Side-chain replacements in a nanobody against ribonuclease VapC

The target is ribonuclease VapC from Verrucomicrobiota: MRFLPDVNVLFPLMVSRHAHRSAALEWFDGRNEGQVAICRLTKLGVLRLLCTPQIMGADVLTPKAAIEAFGALEDDERIVFAAEPEGVDDVLKRFVARCATTPNLWSDAYLAAFAKQAGLKLVSFDRGFAKFPGWEFIRLEG

The starting binder is a nanobody: QVQLVETGGGLVQPGGSLRLSCTASGFTSNIIFDTWYRQAPGKQRELVAVILTGLGSTNYTDSVRGRFTISRDNTKNMVYLQMNSLKPEDTAVYYCNVNDPESWGQGTQVTVSS

Structure prediction before any mutation:
């Protein structure tokens, strides 16, 4: 495992019309076997979006259909499930200690802490992750 | 308004091969994934294979993994199921679907018998 992509990278891989789809696919095409990690939080995040009518419109999936679709993503040779590493909670506390409150603070801080403790590079279209110092972050554009 | 047409079924001996096709009409860029299901006499319909439309990633039920291959032609909106090393237990009506709604085509009969 080398990379921990955010929900905003994973979700465009699955849906045919998304602003970030081309950039996400281009990034993912460059990955090799076992390099891309999915964690519990990112998995649940994608499943939630697939079942959200405001996001999916007429293409919204039932929970059963979302699990089936996500199962195909999980079985991709480049994808590996990553369990939460030791020490995430302590890193999370340090990351948020000087942060202003934002709607995504806790999920962003968790993913950053997860990536740091797992030795993974966080990948996202969101520049907000740059505020968490001391580890590798890749920002995609597009 | 989605219409699904399954073809390619038939009678085949154990160890043989068949290639099923699925034509979907009424779909555009909103297809997320395609499925193949099968239903044997007296049994519930079961998932066989899944493919993500854009990424092409796949998943299979354990009983067919390594023998069946789902594929998709995105330009023609066609989905295929290549079935190799067929066994009598594969005898069923096979159905394709898109995004897994409750709407089904007629299916195509696959019979594996000596």
């Amino acid at each position: 495992m080398r990379f921990l992509p955010d929900v905003n990278v994973l979700f465009p891989l699955m849906v045919s019309r998304h602003a970030h789809r081309s950039a996400a696919l281009e990034w993912f095409d460059g990955r090799n076997e076992g390099q891309v990690a999915i964690c519990r939080l990112t998995k649940l995040g994608v499943l939630r979006l697939l079942c959200t009518p405001q996001i999916m419109g007429a293409d919204v999936l039932t929970p059963k259909a979302a699990i089936e679709a996500f199962g195909a993503l999980e079985d991709d040779e480049r994808i590996v499930f990553a369990a939460e590493p030791e020490g995430v909670d302590d890193v999370l506390k340090r990351f948020v200690a000087r942060c202003a409150t934002t709607p995504n603070l806790w999920s962003d801080a968790y993913l950053a802490a997860f990536a740091k403790q797992a030795g993974l590079k966080l990948v996202s279209f969101d520049r907000g992750f740059a505020k968490f110092p001391g580890w590798e972050f890749i920002r995609l554009e597009g | 308004q989605v219409q699904l047409v399954e073809t390619g079924g038939g009678l085949v001996q154990p160890g043989g091969s068949l290639r099923l096709s699925c034509t979907a009409s009424g779909f555009t860029s909103n297809i997320i994934f395609d499925t193949w299901y099968r239903q044997a006499p007296g049994k519930q319909r079961e998932l066989v294979a899944v493919i993500l439309t854009g990424l092409g990633s796949t998943n299979y039920t354990d009983s067919v993994r390594g023998r069946f291959t789902i594929s998709r032609d995105n330009t023609k909106n066609m989905v295929y199921l290549q079935m190799n090393s067929l066994k009598p237990e594969d005898t069923a009506v096979y159905y394709c679907n898109v995004n897994d709604p409750e709407s089904w085509g007629q299916g195509t009969q696959v019979t594996v018998s000596s």

The site is largely helical. Binder Phe33 in CDR1 lies against target Leu61, Ala65, Glu68 and Ala69, while Leu52 in CDR2 meets target Met14, Ala69, Ala72 and Leu73. Nearby, binder Ser57 hydrogen-bonds to target Asp76, and framework Arg65 forms a salt bridge with target Asp75. Numbering runs sequentially along each chain and follows no antibody scheme.

Every structure and outcome here is a computer prediction, with no laboratory measurement behind it. Each design is made from, and compared with, the best so far, called the template.

Is Phe33Arg expected to enhance or reduce affinity? It is expected to reduce it. Arginine keeps target Ala65 and forms a salt bridge with Glu68, but gives up Leu61 and Ala69. Binder Ile32 also loses target Leu61, and framework Tyr37 loses its hydrogen bond to target Glu68. A charge pair seems a poor exchange for the ring's broad nonpolar contact.

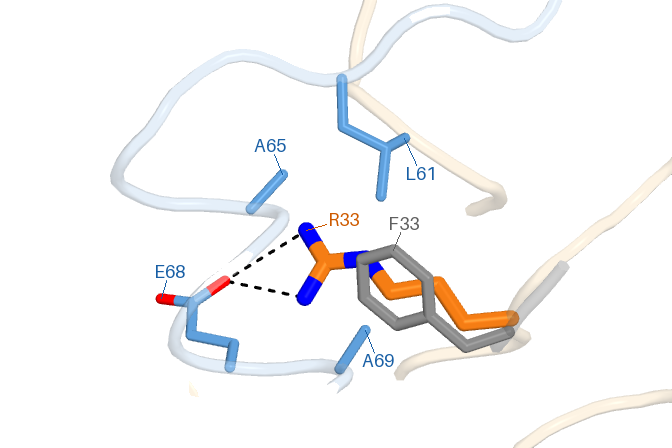
Phe33Arg is shown with the old side chain gray, the new one orange, and target Leu61, Ala65, Glu68 and Ala69 blue. Here and below, any dashes link polar atoms that lie close in one sampled model; some don't hold up in repeat predictions, and the text doesn't count them.

Do Ile31Val, Val50Thr, Gly54Ala and Asp100Arg together reduce the binder's affinity? Yes, they are predicted to. In CDR3, Arg100 pairs with target Glu68 but also approaches the like charge of Lys64. In CDR2, Thr50 keeps target Ala72 and loses valine's contact with Glu68, while Val31 and Ala54 only graze the target. Repulsion and lost packing may both contribute.

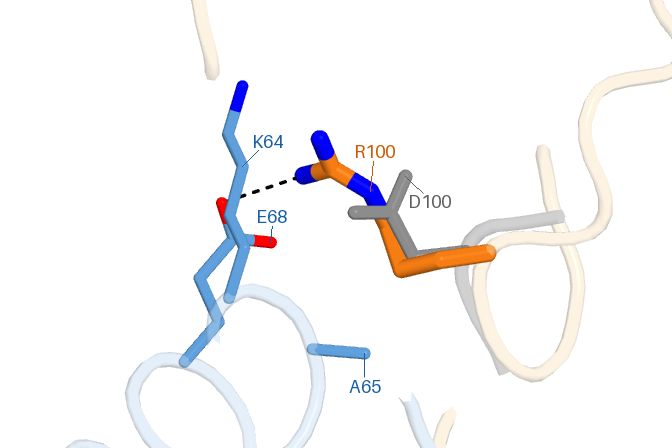
Asp100Arg is shown with target Lys64, Ala65 and Glu68.

Where does a design with Ser29Phe, Leu52Ile, Ser57Val and Asp100Val stand relative to the template? Far behind in predicted binding. It has no reliable placement, so its contacts are unknown. Branching next to the backbone could disturb Leu52's fit in the target's nonpolar patch, and valine lacks the hydroxyl that Ser57 offers target Asp76, but neither effect is isolated.

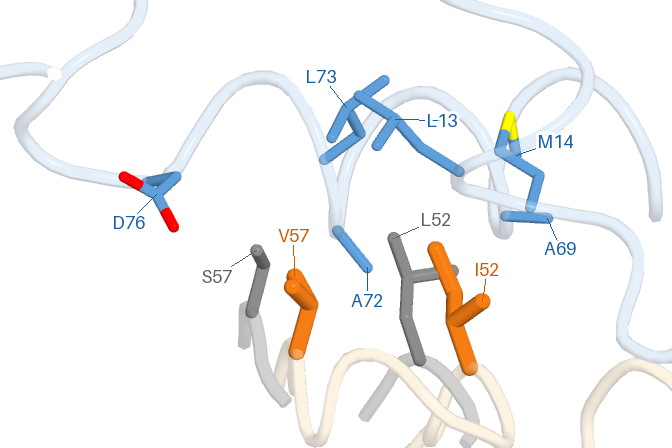
Leu52Ile and Ser57Val are shown with target Met14, Ala69, Ala72, Leu73 and Asp76.

Does Ser57Pro make this a better binder? No, a much worse one by prediction, with no dependable bound arrangement. Serine both touches and hydrogen-bonds to target Asp76. Proline removes the hydroxyl and the backbone NH and restricts the chain, which may distort CDR2.

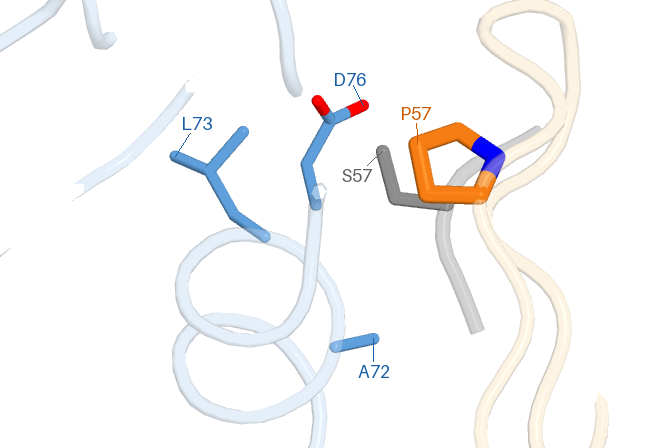
Ser57Pro is shown with target Ala72, Leu73 and Asp76.

How is binding affected by Thr58Glu? Very negatively, in the prediction. Both side chains at this CDR2 position only brush target Ala72 and Asp75, so the contacts do not explain the loss. Added negative charge near the target's aspartates is one possible cause.

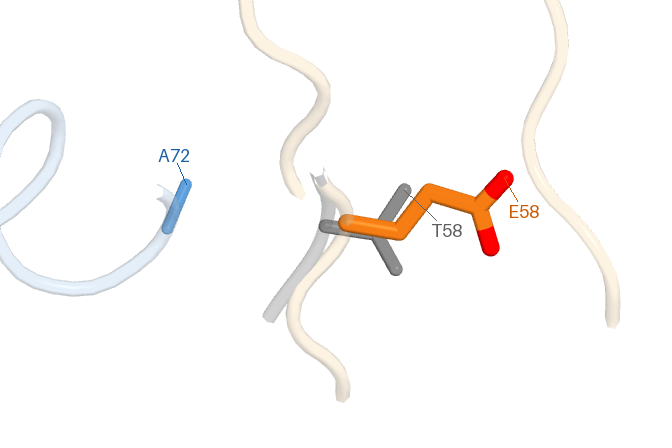
Thr58Glu is shown with target Ala72.

Are Ser29Thr, Leu52Phe, Gly54Thr and Asn99Ala expected to enhance or reduce affinity? To reduce it greatly, and no trustworthy complex emerges. Phenylalanine may be too bulky for Leu52's place among target Met14, Ala69, Ala72 and Leu73, and alanine shortens the CDR3 side chain that rests on target Leu61. Any of the replacements could share the blame.

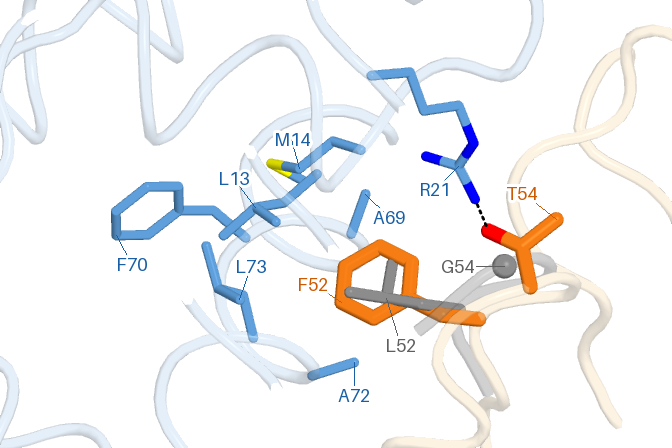
Leu52Phe and Gly54Thr are shown with target Met14, Arg21, Ala69, Ala72 and Leu73.

Does Gly54Tyr reduce the binder's affinity? No, it raises the predicted affinity, and this design becomes the template. Glycine hardly reaches target Arg21, whereas tyrosine lies against Val15, Ser16 and Arg21. Binder Asn30 gains contact with target Ser16, although Tyr37 loses its hydrogen bond to target Glu68. The gain probably comes from engaging surface that glycine leaves unused.

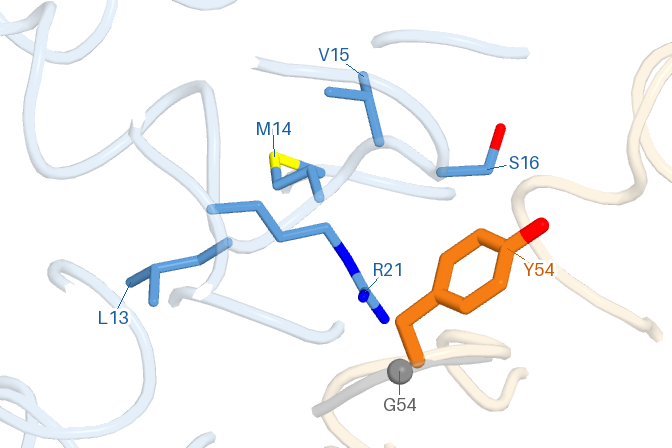
Gly54Tyr is shown with target Val15, Ser16 and Arg21.

Where does Ser57Phe stand relative to the new template? Far behind in computed binding, with no convincing placement. A large ring replaces the small polar group beside target Asp76, where there is probably too little room for it.

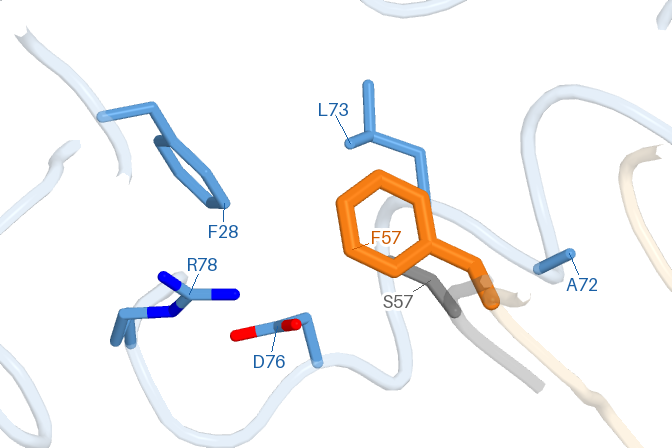
Ser57Phe is shown with target Phe28, Ala72, Leu73, Asp76 and Arg78.

Does Asn30Ile make this a better binder? No, it is predicted to make a worse one. This CDR1 asparagine hydrogen-bonds to target Ser16 and Asp59. Isoleucine touches target Arg17 and Asp59 and keeps the backbone hydrogen bond to Asp59, but its side chain cannot form such bonds. That may explain the decline, along with binder Tyr54 losing target Val15.

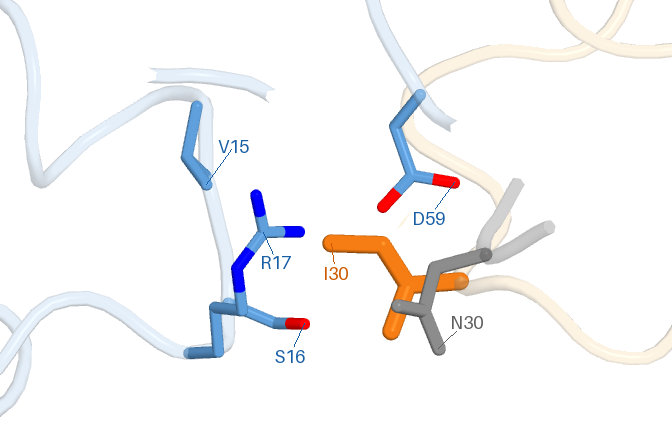
Asn30Ile is shown with target Val15, Ser16, Arg17 and Asp59.

How is binding affected by Ser57Thr? Predicted binding suffers badly, and the binder cannot be placed with confidence. Threonine retains a hydroxyl like the one serine offers target Asp76, adding only a methyl group. This suggests that the position is limited by space or backbone shape, and that a hydroxyl is not enough.

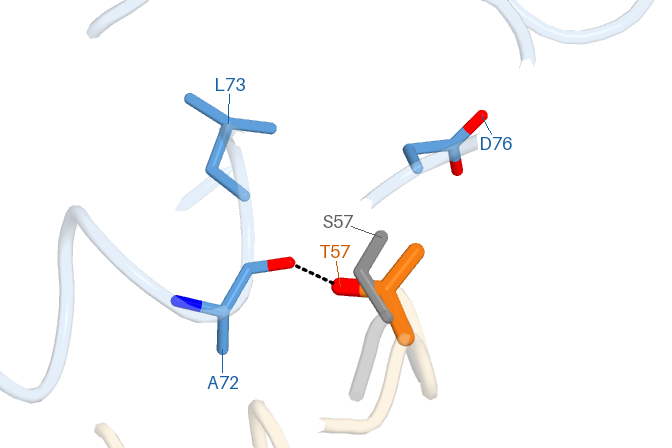
Ser57Thr is shown with target Ala72, Leu73 and Asp76.

Are Ile32Asn, Val50Thr, Leu52Phe and Tyr54Phe expected to enhance or reduce affinity? To reduce it sharply, leaving no reliable structure to inspect. Polar groups replace the nonpolar ones on target Leu61 and Ala72, binder position 52 grows, and position 54 loses its hydroxyl. Leu52Phe again appears in a poor design, but with companions that obscure its role.

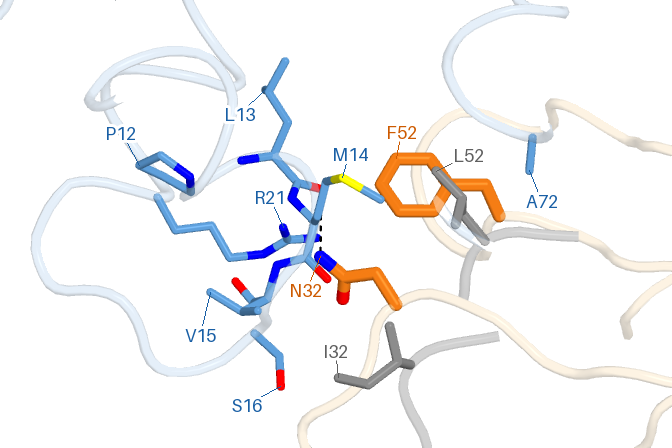
Ile32Asn and Leu52Phe are shown with target Leu13, Met14, Arg21 and Ala72.

Do Ser29Gly, Asn30Ile, Asp34Met and Asp100Gly reduce the binder's affinity? No, computed affinity rises, and all four enter the template. The glycines largely give up Ser29's contacts with target Ala58 and Asp59, and Asp100's with target Thr62 and Ala65. Ile30 meets target Arg17 and keeps its backbone bond to Asp59, while position 34 makes no lasting contact before or after. Binder Tyr37 regains its hydrogen bond to target Glu68, and Tyr54 trades target Val15 for Leu13.

Removing negative charges may suit this acidic site, but no replacement can be credited individually. Asn30Ile, unfavorable alone, may simply be carried by the others.

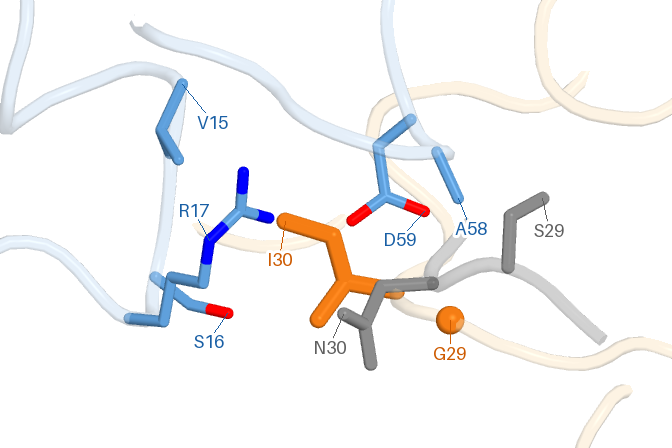
Asn30Ile and Ser29Gly are shown with target Ser16, Arg17, Ala58 and Asp59.

Where does Pro101Val stand relative to this template? Ahead in predicted binding, so it is carried forward. Proline only skims target Glu68 and valine has no steady partner, so direct contacts offer no explanation. Removing proline's constraint may let CDR3 settle more favorably.

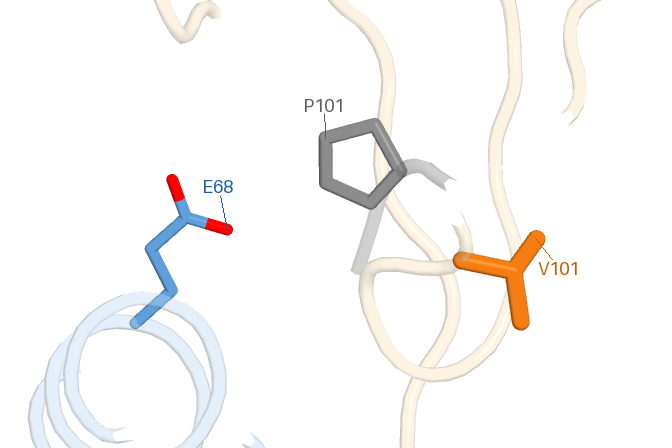
Pro101Val is shown with target Glu68.

Do Thr35Gln, Tyr54Phe, Asn99Tyr and Gly100Arg make this a better binder? No, a far worse one as modelled, and its position on the target is uncertain. In the template, Tyr54 touches target Leu13, Ser16, Arg21 and Leu25 and hydrogen-bonds to the Arg21 backbone, which phenylalanine's ring cannot do. The other replacements add bulk near target Leu61, Ala65 and Glu68, so crowding is also plausible.

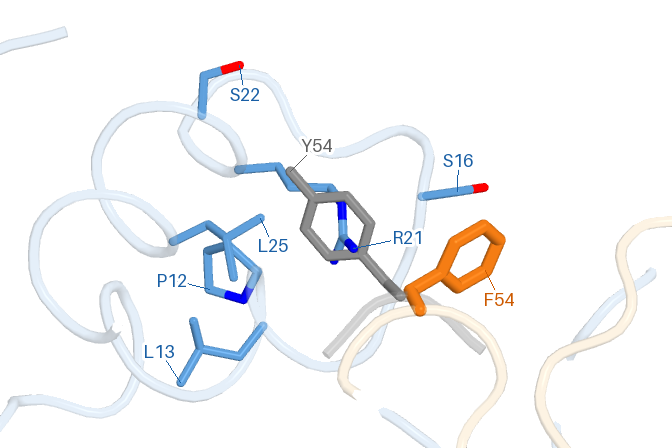
Tyr54Phe is shown with target Leu13, Ser16, Arg21 and Leu25.

How is binding affected by Leu55Phe? Hardly at all in the prediction, so the template keeps leucine. Leucine rests on target Phe28, while phenylalanine also reaches Leu13, Leu25, Leu73 and Asp76 and makes a backbone hydrogen bond with Leu13. Binder Ile30 gains target Val15 and Asp59, and Ser57 shifts its hydrogen bond from target Asp76 to the Ala72 backbone. Wider contact need not improve a design.

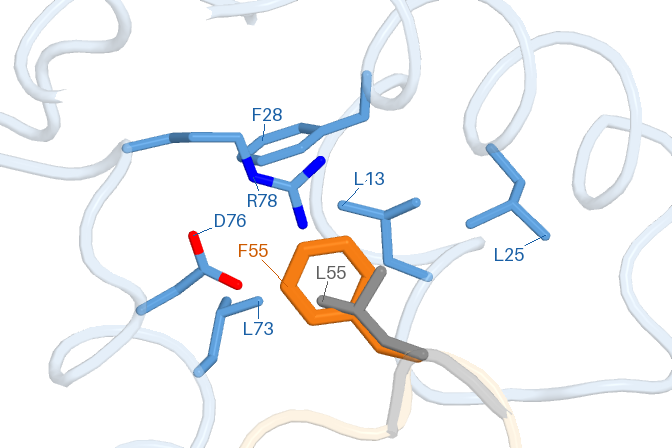
Leu55Phe is shown with target Leu13, Leu25, Phe28, Leu73 and Asp76.

Is Tyr54Ser expected to enhance or reduce affinity? It is expected to do neither, and tyrosine stays. Serine gives up the ring's packing but touches target Met14 and hydrogen-bonds to Arg21 and the Leu13 backbone. A small polar residue apparently engages this region about as well as a large aromatic one.

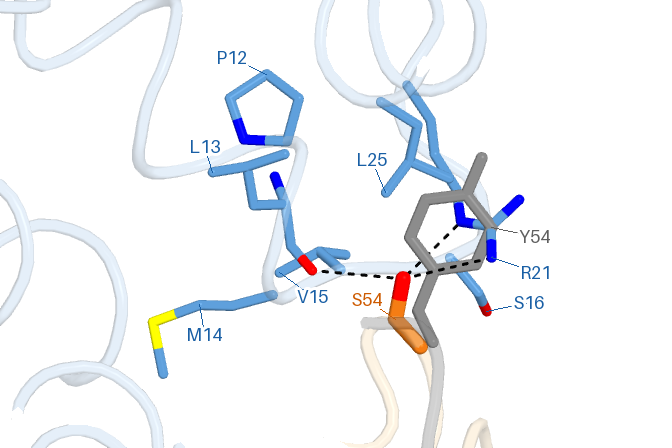
Tyr54Ser is shown with target Leu13, Met14, Ser16, Arg21 and Leu25.

Do Gly29Phe, Ile30Pro, Tyr54Ser and Gly100Asp reduce the binder's affinity? Yes, predicted affinity falls steeply. Pro30, lacking an NH, loses the backbone bond to target Asp59, which Phe29 only grazes. Asp100 touches target Ala65 but brings negative charge near Glu68, and Ser54 bonds only to the target's Leu13 backbone. Binder Phe33, Ser57 and Asn99 lose packing against target Glu68, Asp76 and Leu61, respectively. Since Tyr54Ser alone is neutral, the other replacements or the combination are probably responsible.

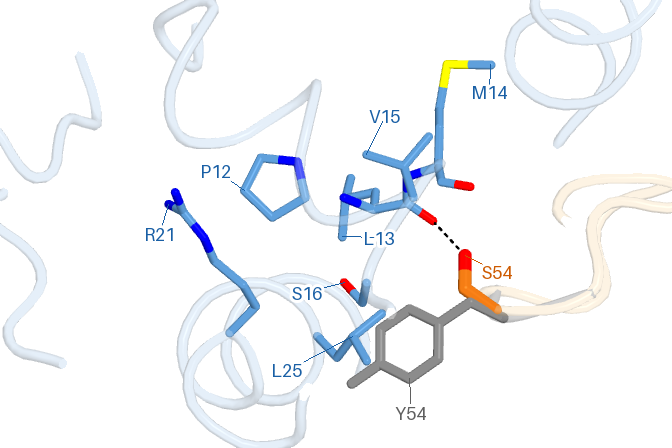
Tyr54Ser is shown with target Pro12, Leu13, Val15, Arg21 and Leu25.

Where does Leu55Tyr stand relative to the template? Far behind in modelled binding. Tyrosine keeps target Phe28, adds Leu25 and Arg78, and hydrogen-bonds to Asp29 and Arg78, while binder Ser57 loses its packing against target Asp76. Because phenylalanine is tolerated, the hydroxyl is the likely problem: satisfying it may shift CDR2, or its new bonds may not repay the loss of surrounding water.

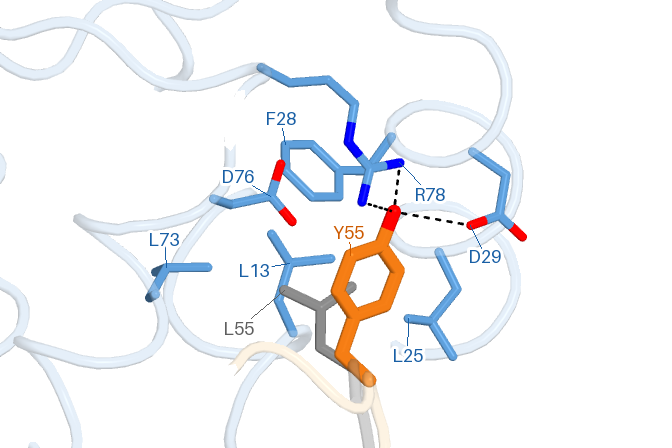
Leu55Tyr is shown with target Leu25, Phe28, Asp29, Asp76 and Arg78.

The best design carries Ser29Gly, Asn30Ile, Asp34Met, Gly54Tyr, Asp100Gly and Pro101Val. It has a confidently modelled interface and is predicted to bind far better than the start. Its sequence is: QVQLVETGGGLVQPGGSLRLSCTASGFTGIIIFMTWYRQAPGKQRELVAVILTYLGSTNYTDSVRGRFTISRDNTKNMVYLQMNSLKPEDTAVYYCNVNGVESWGQGTQVTVSS

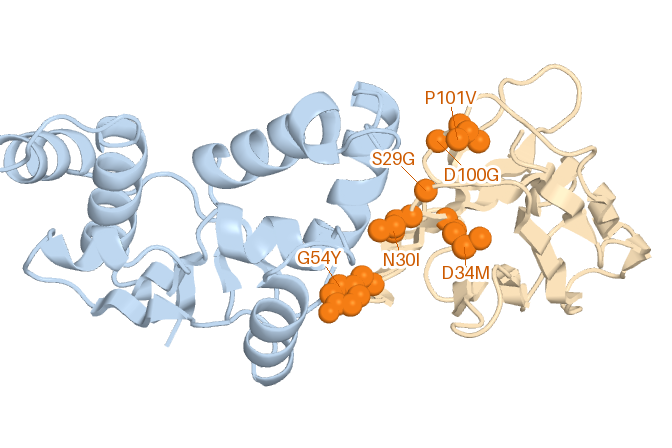
The whole final complex is shown with the target pale blue, the binder pale orange and the side chains that differ from the start as orange spheres.

The predictions favor a binder with a nonpolar center: phenylalanine at 33 over target Leu61, Ala65 and Ala69, and leucine at 52 against target Met14, Ala72 and Leu73, supported by binder Ile32, Val50 and Asn99. Around it, binder Tyr37, Ser57 and Arg65 supply polar partners for target Glu68, Asp76 and Asp75, respectively, and the backbone at position 30 bonds to target Asp59. Position 54 does well with tyrosine or serine reaching toward target Leu13 and Arg21, position 55 with leucine or phenylalanine on target Phe28, and position 101 with valine in place of proline.

The predictions argue most clearly against enlarging Ser57, even to threonine, and against tyrosine at 55 or glutamate at 58. Arginine at 33 is also disfavored, as is isoleucine at 30 when introduced alone. More tentatively, since the evidence comes from combined replacements, they favor keeping proline out of position 30 and leaving position 100 small and uncharged.